# Tuning an antibody against a Sel1 repeat protein

The starting design is an antibody Fv that sits across a mostly helical surface of a Sel1 repeat family protein from Mannheimia. The structures and binding effects described here are all computational predictions, with no experimental measurements behind them.

Target sequence: MKKLLFLLTFFFSAQAIAFDPIEDGFARAAKALQKNNLKQAAEIWFPLAERGHAGSQIHFYYVITQDLEFAKSNPKVIPLLKKSAKYNEWEQVLLWKIYTEQQEFEKADYWLKKLAKTKEEAEQLFQKEKADAKTVLDDFMKLYR

Starting design: VH: QVQLQESGPGLVKPSETLSLTCTVSGFSISFDYLHWVRQAPGKGLEWLGVISKDKNTDYNTPFTSRLTISVDTSKNQFSLKLSSVTAADTAVYYCARQRFLFKMHWGQGTLVTVSS VL: EIVLTQSPDFQSVTPKEKVTITCRASQSDDARLHWYQQKPDQSPKLLIKHTFYLSSGIPSRFSGSGSGTDFTLTINSLEAEDAATYYCQQLRYLKFTFGQGTKLEIK

The predicted pose of the binder on its target:
Amino acid sequence: MKKLLFLLTFFFSAQAIAFDPIEDGFARAAKALQKNNLKQAAEIWFPLAERGHAGSQIHFYYVITQDLEFAKSNPKVIPLLKKSAKYNEWEQVLLWKIYTEQQEFEKADYWLKKLAKTKEEAEQLFQKEKADAKTVLDDFMKLYR
Amino acid sequence: QVQLQESGPGLVKPSETLSLTCTVSGFSISFDYLHWVRQAPGKGLEWLGVISKDKNTDYNTPFTSRLTISVDTSKNQFSLKLSSVTAADTAVYYCARQRFLFKMHWGQGTLVTVSS
Amino acid sequence: EIVLTQSPDFQSVTPKEKVTITCRASQSDDARLHWYQQKPDQSPKLLIKHTFYLSSGIPSRFSGSGSGTDFTLTINSLEAEDAATYYCQQLRYLKFTFGQGTKLEIK
């Protein structure tokens, strides 16, 4: 009885302090966001998102929706987005914006046509989503204060 | 500002086709993912299917042989037809639209009773 | 196909208590899990999107957490108006999957 209870208590405590690369990444990304370094937050989340961690993918999308600098300069981002773009509008918006920033206007137009009738209309919708992404990232930072 | 309203007959006879229309105001539905969900009395929410902005449909497995979802962008409406209904199809039917970073809007729901 | 299993099915709670509702997915670590509140004779209302984030206008007493296949909705200090049925919901590709629901009642 005492040995079993001790082992269960020790096991739980060891799990509570064990290194978790996902939690470590989220804590480091939160610190980067607190310093207004969205590119660094994107750099932290991208390898986790690329490995298929869905929570990291969602946070990566929020941060590159806010600031495209990492995504427009990293050639691995477009292949990641294309895996899901058939199914998910968020990836379609990001592909449109990344190709636009790269001046790949034919590729950008392909994705734009899935989103709105005109570039101006799509841009207005994107700016609203960008503002929403800022609110989400502000709330995220509060979880790590 | 975005509002959805279901409309159609509240009573349908067994073996007939249940037909509902959802009218959307506030935005054009040309770029939306458009869903139907139902809830039988005292039961949980049951997803019926979706029509994507590319006009592709995906139906929940039990309904694939009976369900048709269609869209009329000129009227800003989308519709549900469920054939060969039984009393088990009595439910509140909700329409819903999905866009962007999971922006969801739900209709108020309409009760459809299947009875002789 | 994903199945979402909620726990408990029903809970009678006292105001000001902390309430926790769980949702277990049969497969996949998918942060596209959402929480809905539904009051009698009303349409579902989105509470939490993407596991963690409050929908607009939702009080801060609500919170969400989870990863992998295990997700929770927490009400830190229950209010009488929180009596409702709560659903977890997953969007994978374009398909909605709902949990069976958890009904909260006020003692």

The prefixes H: and L: mark the antibody's heavy and light chains, and unprefixed residues belong to the target. Numbering runs sequentially along each chain.

The heavy chain's CDR-H3 loop brings charged and hydrophobic side chains to the area around Glu89, Trp90 and Glu129. Nearby, H:Lys53 forms a salt bridge with Glu89, and H:Phe31 rests on the stretch from Lys114 to Lys117. The light chain covers a neighboring surface that includes Ile58, His59, Tyr62, Tyr87 and Phe140.

## Candidate 1: H:F31L

H:F31L, in CDR-H1, is expected to reduce affinity relative to the starting design. The original phenylalanine lies against Lys114, Leu115, Ala116 and Lys117. With leucine, the antibody cannot be placed reliably, so its new contacts are unknown. A branched side chain may cover this stretch less well than a flat ring. H:Phe31 stays.

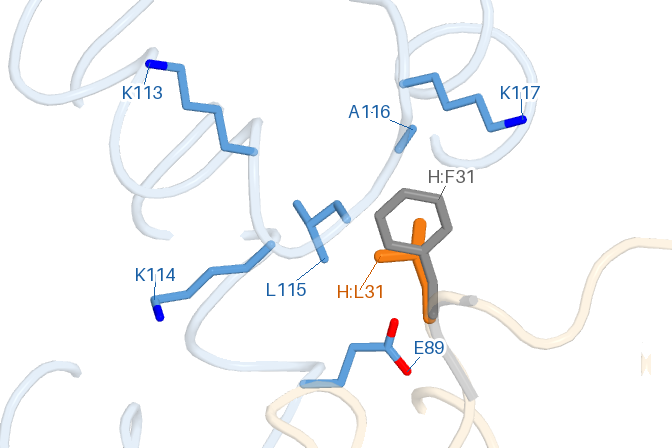
H:F31L overlaid on the earlier pose, with the old side chain in gray, the new one in orange, and target residues Glu89 and Lys113 to Lys117 in blue. In every panel, a dashed line is a polar contact in that particular model; only those that persist from model to model count as bonds in the text.

## Candidate 2: H:K103R

With H:K103R in CDR-H3, affinity is expected to stay about the same. The lysine forms a salt bridge with Asp132, close to the like charge of Lys128. Arginine pairs with Glu129 instead and hydrogen bonds to the backbone of Lys128. This looks like an even trade, and the starting design remains the best design so far.

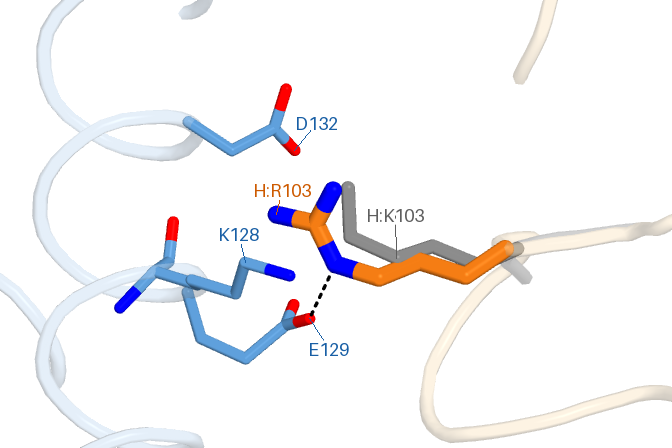
H:K103R beside Lys128, Glu129 and Asp132.

## Candidate 3: H:Q98L

The candidate carrying H:Q98L is expected to be a stronger binder. Glutamine at this CDR-H3 position has no consistent contact with the target, and leucine only grazes Glu89.

More changes around it. H:Tyr33 gains a hydrogen bond to the Lys86 backbone, H:Phe100 picks up Trp90, and H:Leu101 moves from Trp90 to Asn88, while H:Lys53 loses its salt bridge with Glu89. The nonpolar leucine may help indirectly, by changing how the loop settles. The edit is carried forward.

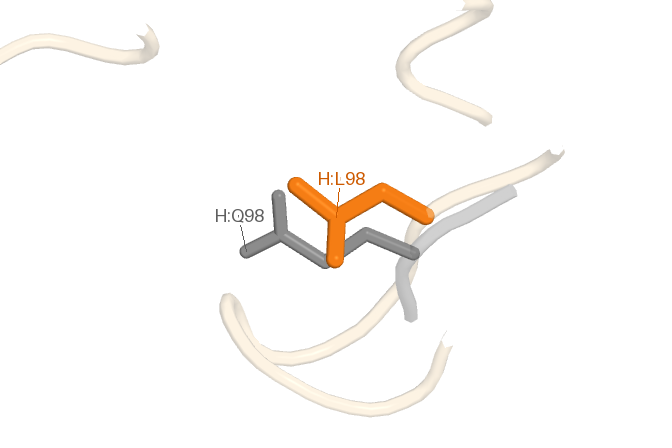
H:Q98L, with no target residue near enough to be drawn.

## Candidate 4: H:F31W and H:F100H

Together, H:F31W and H:F100H are expected to reduce affinity sharply. In the best design so far, H:Phe31 covers Lys114 to Lys117, while H:Phe100 in CDR-H3 nestles among Glu89, Trp90, Leu125 and Glu129. One ring becomes bulkier, the other smaller and more polar. No dependable pose emerges, and the loss cannot be divided between the edits. Both are dropped.

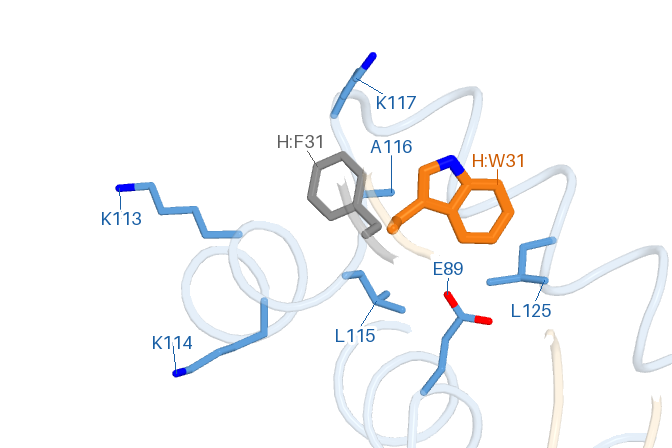
H:F31W with Glu89, Lys113 to Lys117, and Leu125.

## Candidate 5: H:S52Y and H:K103R

Pairing H:S52Y with H:K103R is expected to enhance affinity. Neither serine nor tyrosine at H:52, in CDR-H2, holds a steady contact here. H:Lys103, which now pairs with Glu129, gives way to an arginine that lies against Glu129 and bridges to both it and Asp132, though still near Lys128. Elsewhere, H:Lys53 regains its Glu89 salt bridge, and L:Arg32 loses a hydrogen bond to Gln57.

Arginine's broad charged group suits neighboring acids, but it made little difference alone in candidate 2, before H:Q98L. The credit therefore belongs to the pair, and both edits are kept.

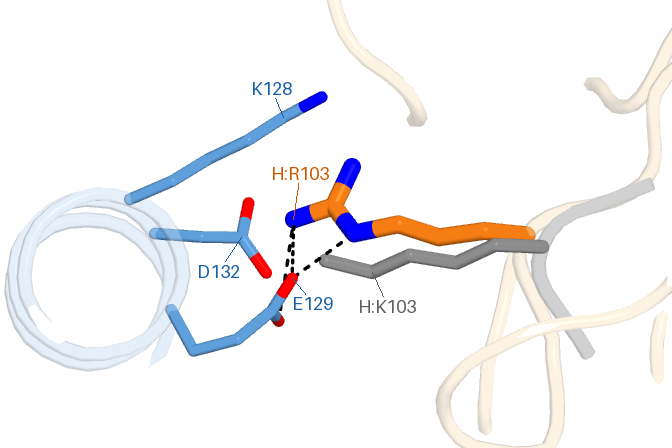
H:K103R and the target's Lys128, Glu129 and Asp132.

## Candidate 6: H:F100W

H:F100W is expected to give a much weaker binder. Tryptophan preserves the hydrogen bond from this position's backbone to Glu89 and still touches Glu89, Trp90 and Glu129. It exchanges Leu125 for Val93 and adds a hydrogen bond to Glu129. These contacts do not explain so large a loss, although the bigger ring may fit awkwardly. H:Phe100 is retained.

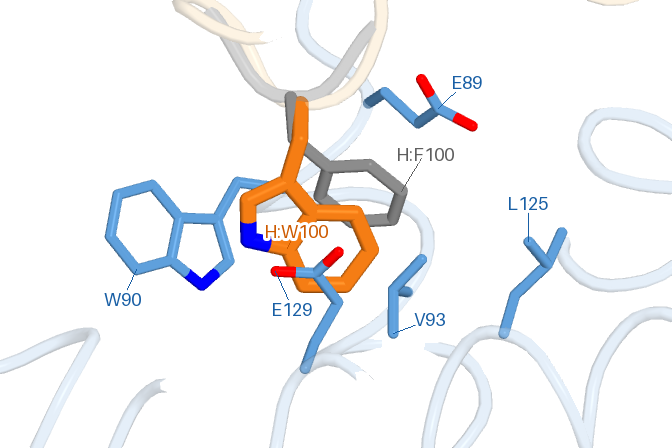
H:F100W among Glu89, Trp90, Val93, Leu125 and Glu129.

## Candidate 7: H:F31K

The edit H:F31K is expected to reduce affinity. Lysine keeps the ring's contacts with Leu115 and Ala116 and hydrogen bonds to the Lys113 backbone, but gives up Lys114 and Lys117. H:Ser28 now touches Lys117, while H:Arg103 stops packing against Glu129. A flexible, positive side chain may be a poor match for this lysine-rich stretch, and the edit is set aside.

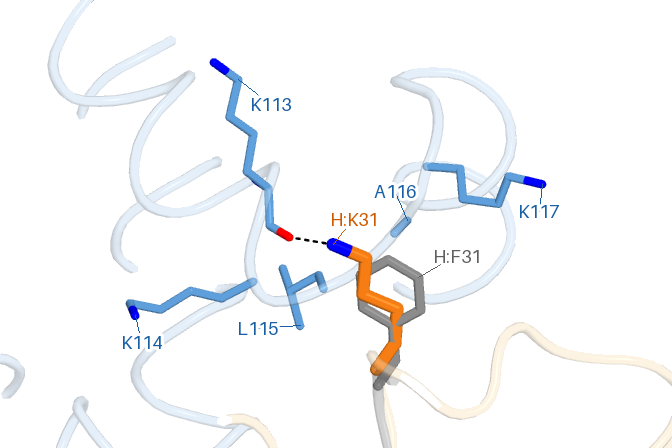
H:F31K alongside Lys113 to Lys117.

## Candidate 8: H:K53Y

With H:K53Y in CDR-H2, the antibody is expected to be a far weaker binder. The lysine forms a salt bridge with Glu89 and a hydrogen bond to the Lys114 backbone. Tyrosine is bulkier and cannot supply that charge, which plausibly accounts for the loss, though its placement is too uncertain to check. The lysine stays.

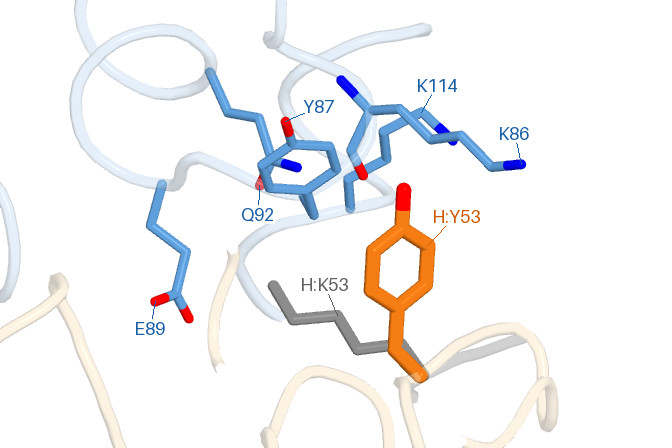
H:K53Y overlaid on the earlier pose, with Lys86, Tyr87, Glu89, Gln92 and Lys114.

## Candidate 9: H:D54Y

One position along, H:D54Y is expected to reduce affinity greatly. The aspartate only brushes Lys86, and the tyrosine variant has no reliable pose, so direct contacts explain little. Aspartate might support the shape of CDR-H2 or offer a favorable charge near Lys86. It remains in place.

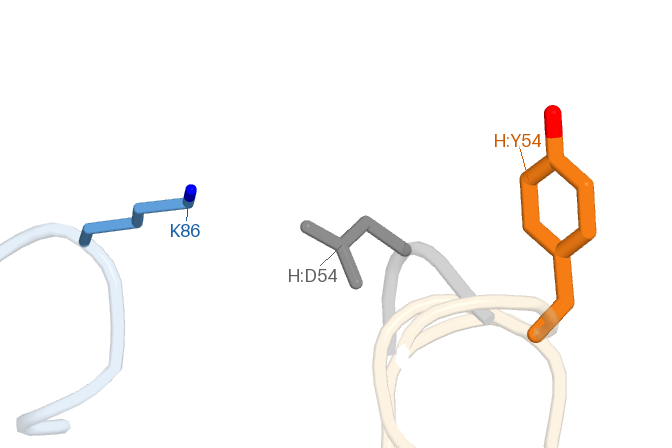
H:D54Y near Lys86, overlaid on the earlier pose.

## Candidate 10: H:F100R

H:F100R is expected to make the antibody a much weaker binder. Arginine keeps the backbone hydrogen bond to Glu89, lies against Glu129 and forms a salt bridge with it, but the packing against Glu89, Trp90 and Leu125 disappears. H:Arg99 picks up Leu125, while H:Tyr33 loses its packing with Glu89 and H:Arg103 lets go of Glu129.

The new salt bridge thus seems to displace an existing one while sacrificing hydrophobic contact. The edit is not kept.

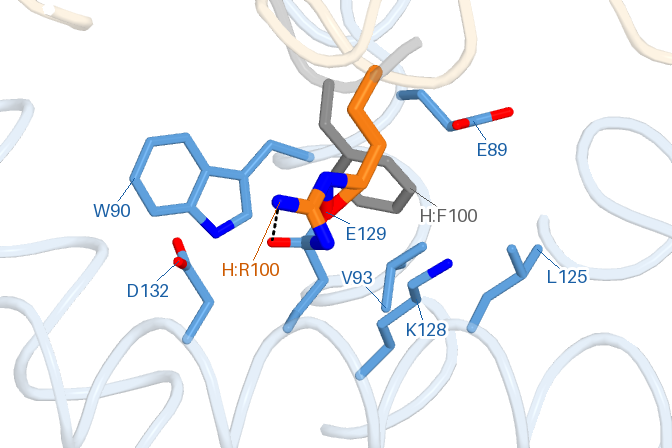
H:F100R with target residues including Glu89, Trp90, Leu125 and Glu129.

## Candidate 11: H:F102I

In CDR-H3, H:F102I is expected to enhance affinity. The phenylalanine only skims Glu129 and Asp132, and isoleucine makes no lasting target contact. Elsewhere, H:Tyr33 and H:Lys53 gain hydrogen bonds to Gln92, and H:Tyr52 settles against Lys86. In exchange, H:Phe31 loses Lys114, L:Ala31 loses Ala54, and H:Tyr33 gives up a hydrogen bond to the Tyr87 backbone.

The smaller side chain may let the neighboring loops seat better. This becomes the best design so far.

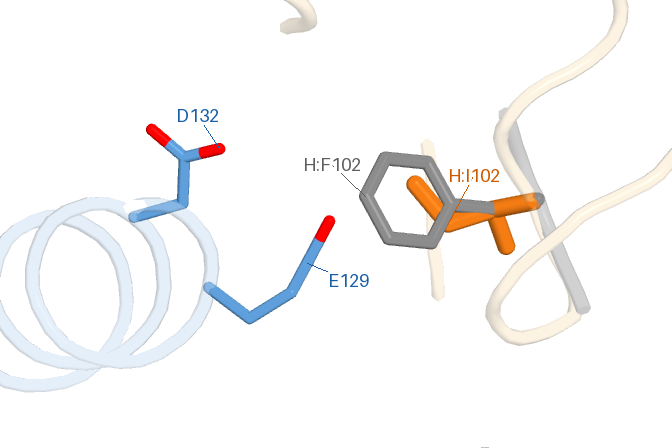
H:F102I with Glu129 and Asp132.

## Candidate 12: H:D54G and H:F100Y

Combining H:D54G with H:F100Y is expected to reduce affinity steeply. Beforehand, H:Asp54 scarcely reaches Lys86, whereas H:Phe100 contacts Glu89, Trp90, Val93, Leu125 and Glu129. Glycine could loosen CDR-H2, and tyrosine adds a hydroxyl to a well-surrounded ring. The pose is uncertain, and this candidate alone cannot separate the effects. Neither edit is adopted.

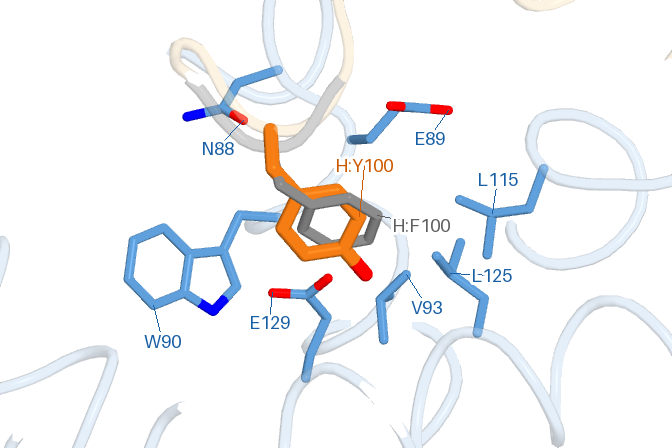
H:F100Y with target residues including Glu89, Trp90, Val93 and Leu125.

## Candidate 13: H:F100H and L:D30H

The candidate with H:F100H and L:D30H is expected to be a far weaker binder. Histidines replace both the phenylalanine beside Trp90, Val93 and Leu125 and the CDR-L1 aspartate that rests on His53. Their contacts cannot be assigned with confidence. H:F100H also appears in candidate 4, which casts suspicion on it, but neither candidate isolates it. Both edits are discarded.

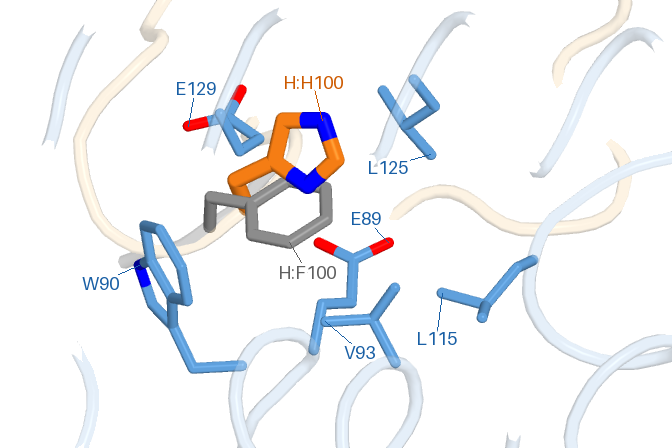
H:F100H overlaid on the earlier pose, among Glu89, Trp90, Val93, Leu115, Leu125 and Glu129.

## Candidate 14: H:F100Y

On its own, H:F100Y is expected to reduce affinity by a wide margin. Tyrosine retains the backbone hydrogen bond to Glu89 and touches Leu125 and Glu129, but no longer packs with Glu89, Trp90 or Val93. H:Tyr33 also loses its hold on Glu89 and Gln92, and H:Tyr52 on Lys86.

The added hydroxyl appears to unsettle neighboring loops, and could by itself account for the loss in candidate 12. Phenylalanine stays.

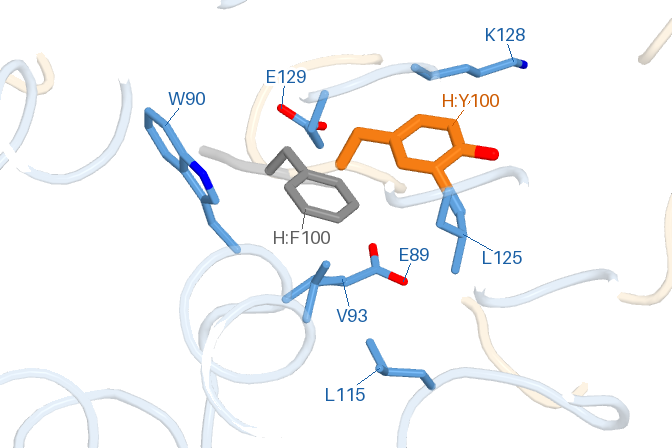
H:F100Y with nearby target residues including Trp90, Val93, Leu125 and Glu129.

## Candidate 15: H:F100R

Now alongside H:Ile102, H:F100R is expected to yield a much weaker binder. Phenylalanine's contacts here include Trp90, Val93 and Leu125, while the arginine variant finds no convincing pose. As in candidate 10, a flexible, charged side chain seems a poor substitute against these nonpolar neighbors. The best design so far is unchanged.

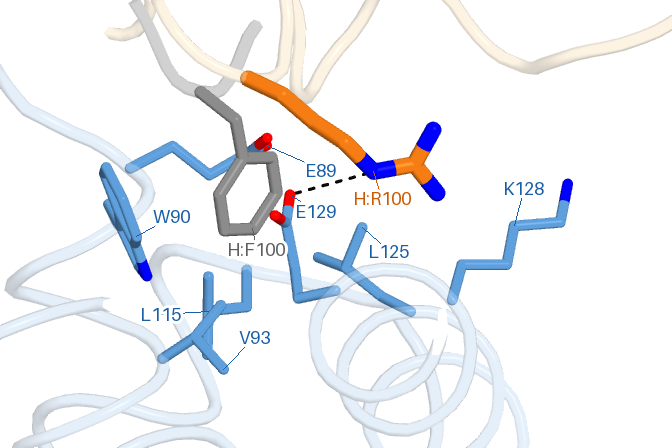
H:F100R amid target residues including Glu89, Trp90, Leu125 and Glu129.

## Candidate 16: H:F100S

H:F100S is expected to reduce affinity severely. The resulting complex is too uncertain to read contacts from, but a small, polar serine presumably cannot fill the space that phenylalanine occupies between Trp90, Val93 and Leu125. The edit is left out.

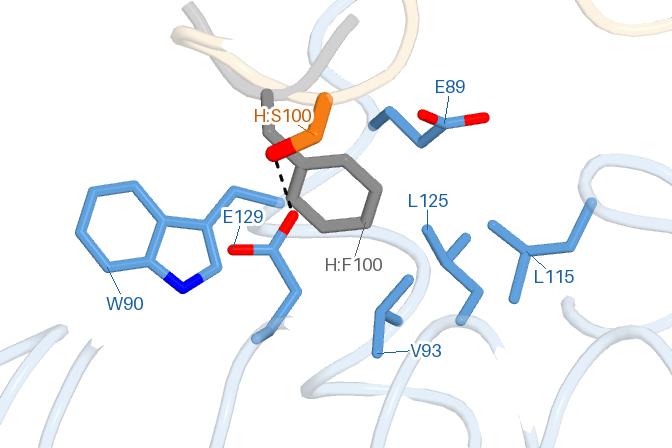
H:F100S with Glu89, Trp90, Val93, Leu115, Leu125 and Glu129.

## Candidate 17: H:F31K

Added to the design carrying H:Ile102, H:F31K is expected to give a weaker binder. Lysine touches Leu115, Ala116 and Lys117, just as phenylalanine does, and adds a hydrogen bond to the Lys113 backbone. Lost contacts therefore do not explain the result. Repulsion from the target's lysines, or looser packing than a ring provides, would fit both this and candidate 7. H:Phe31 is retained.

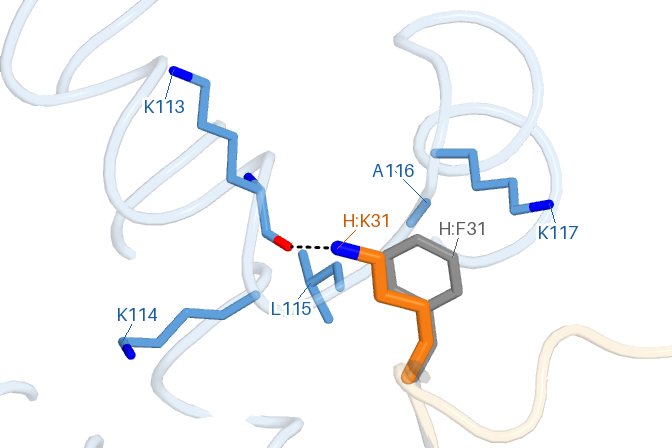
H:F31K next to Lys113 through Lys117.

## The best design overall

Candidate 11 ranks highest, carrying H:S52Y, H:Q98L, H:F102I and H:K103R. It is expected to be a far stronger binder than the starting design, and its interface is predicted with confidence.

Final design: VH: QVQLQESGPGLVKPSETLSLTCTVSGFSISFDYLHWVRQAPGKGLEWLGVIYKDKNTDYNTPFTSRLTISVDTSKNQFSLKLSSVTAADTAVYYCARLRFLIRMHWGQGTLVTVSS VL: EIVLTQSPDFQSVTPKEKVTITCRASQSDDARLHWYQQKPDQSPKLLIKHTFYLSSGIPSRFSGSGSGTDFTLTINSLEAEDAATYYCQQLRYLKFTFGQGTKLEIK

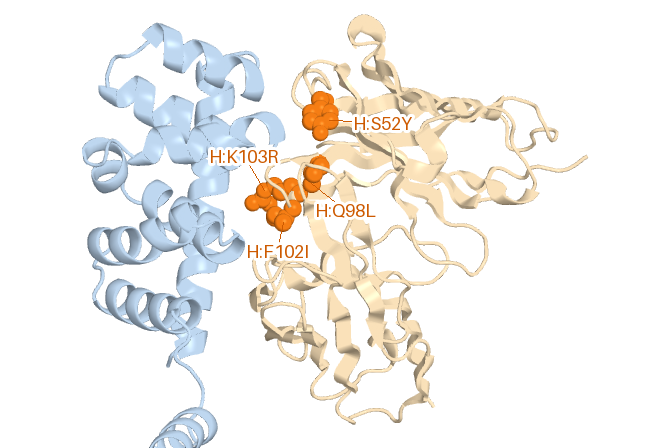
The whole final complex, with the target in pale blue, the antibody in pale orange, and side chains that differ from the start as orange spheres.

## What this target wants from a binder

Most clearly, the predictions favor phenylalanine at H:100, set against Trp90, Val93, Leu125 and the flanking Glu89 and Glu129. Tryptophan, tyrosine, arginine and serine each bring a large predicted loss, suggesting that both size and nonpolar character matter. Phenylalanine is also preferred to leucine or lysine at H:31, over Leu115 to Lys117.

Around these rings, the favored design meets acids with positive side chains: H:Lys53 and H:Arg99 at Glu89, and H:Arg103 at Glu129 and Asp132. The predicted benefit of H:Arg103 appears only together with H:Tyr52, which joins H:Tyr33 at Lys86 and Tyr87. Aliphatic residues are favored at H:98 and H:102, where they seem to help other residues make contact. The light chain adds rings, including L:His50 at Tyr62 and L:Tyr53 at His59 and Phe140, although no edit tests these.

The predictions argue against tyrosine at H:53 or H:54, and against giving up the phenylalanine at H:31 or H:100 for an extra hydrogen bond or salt bridge.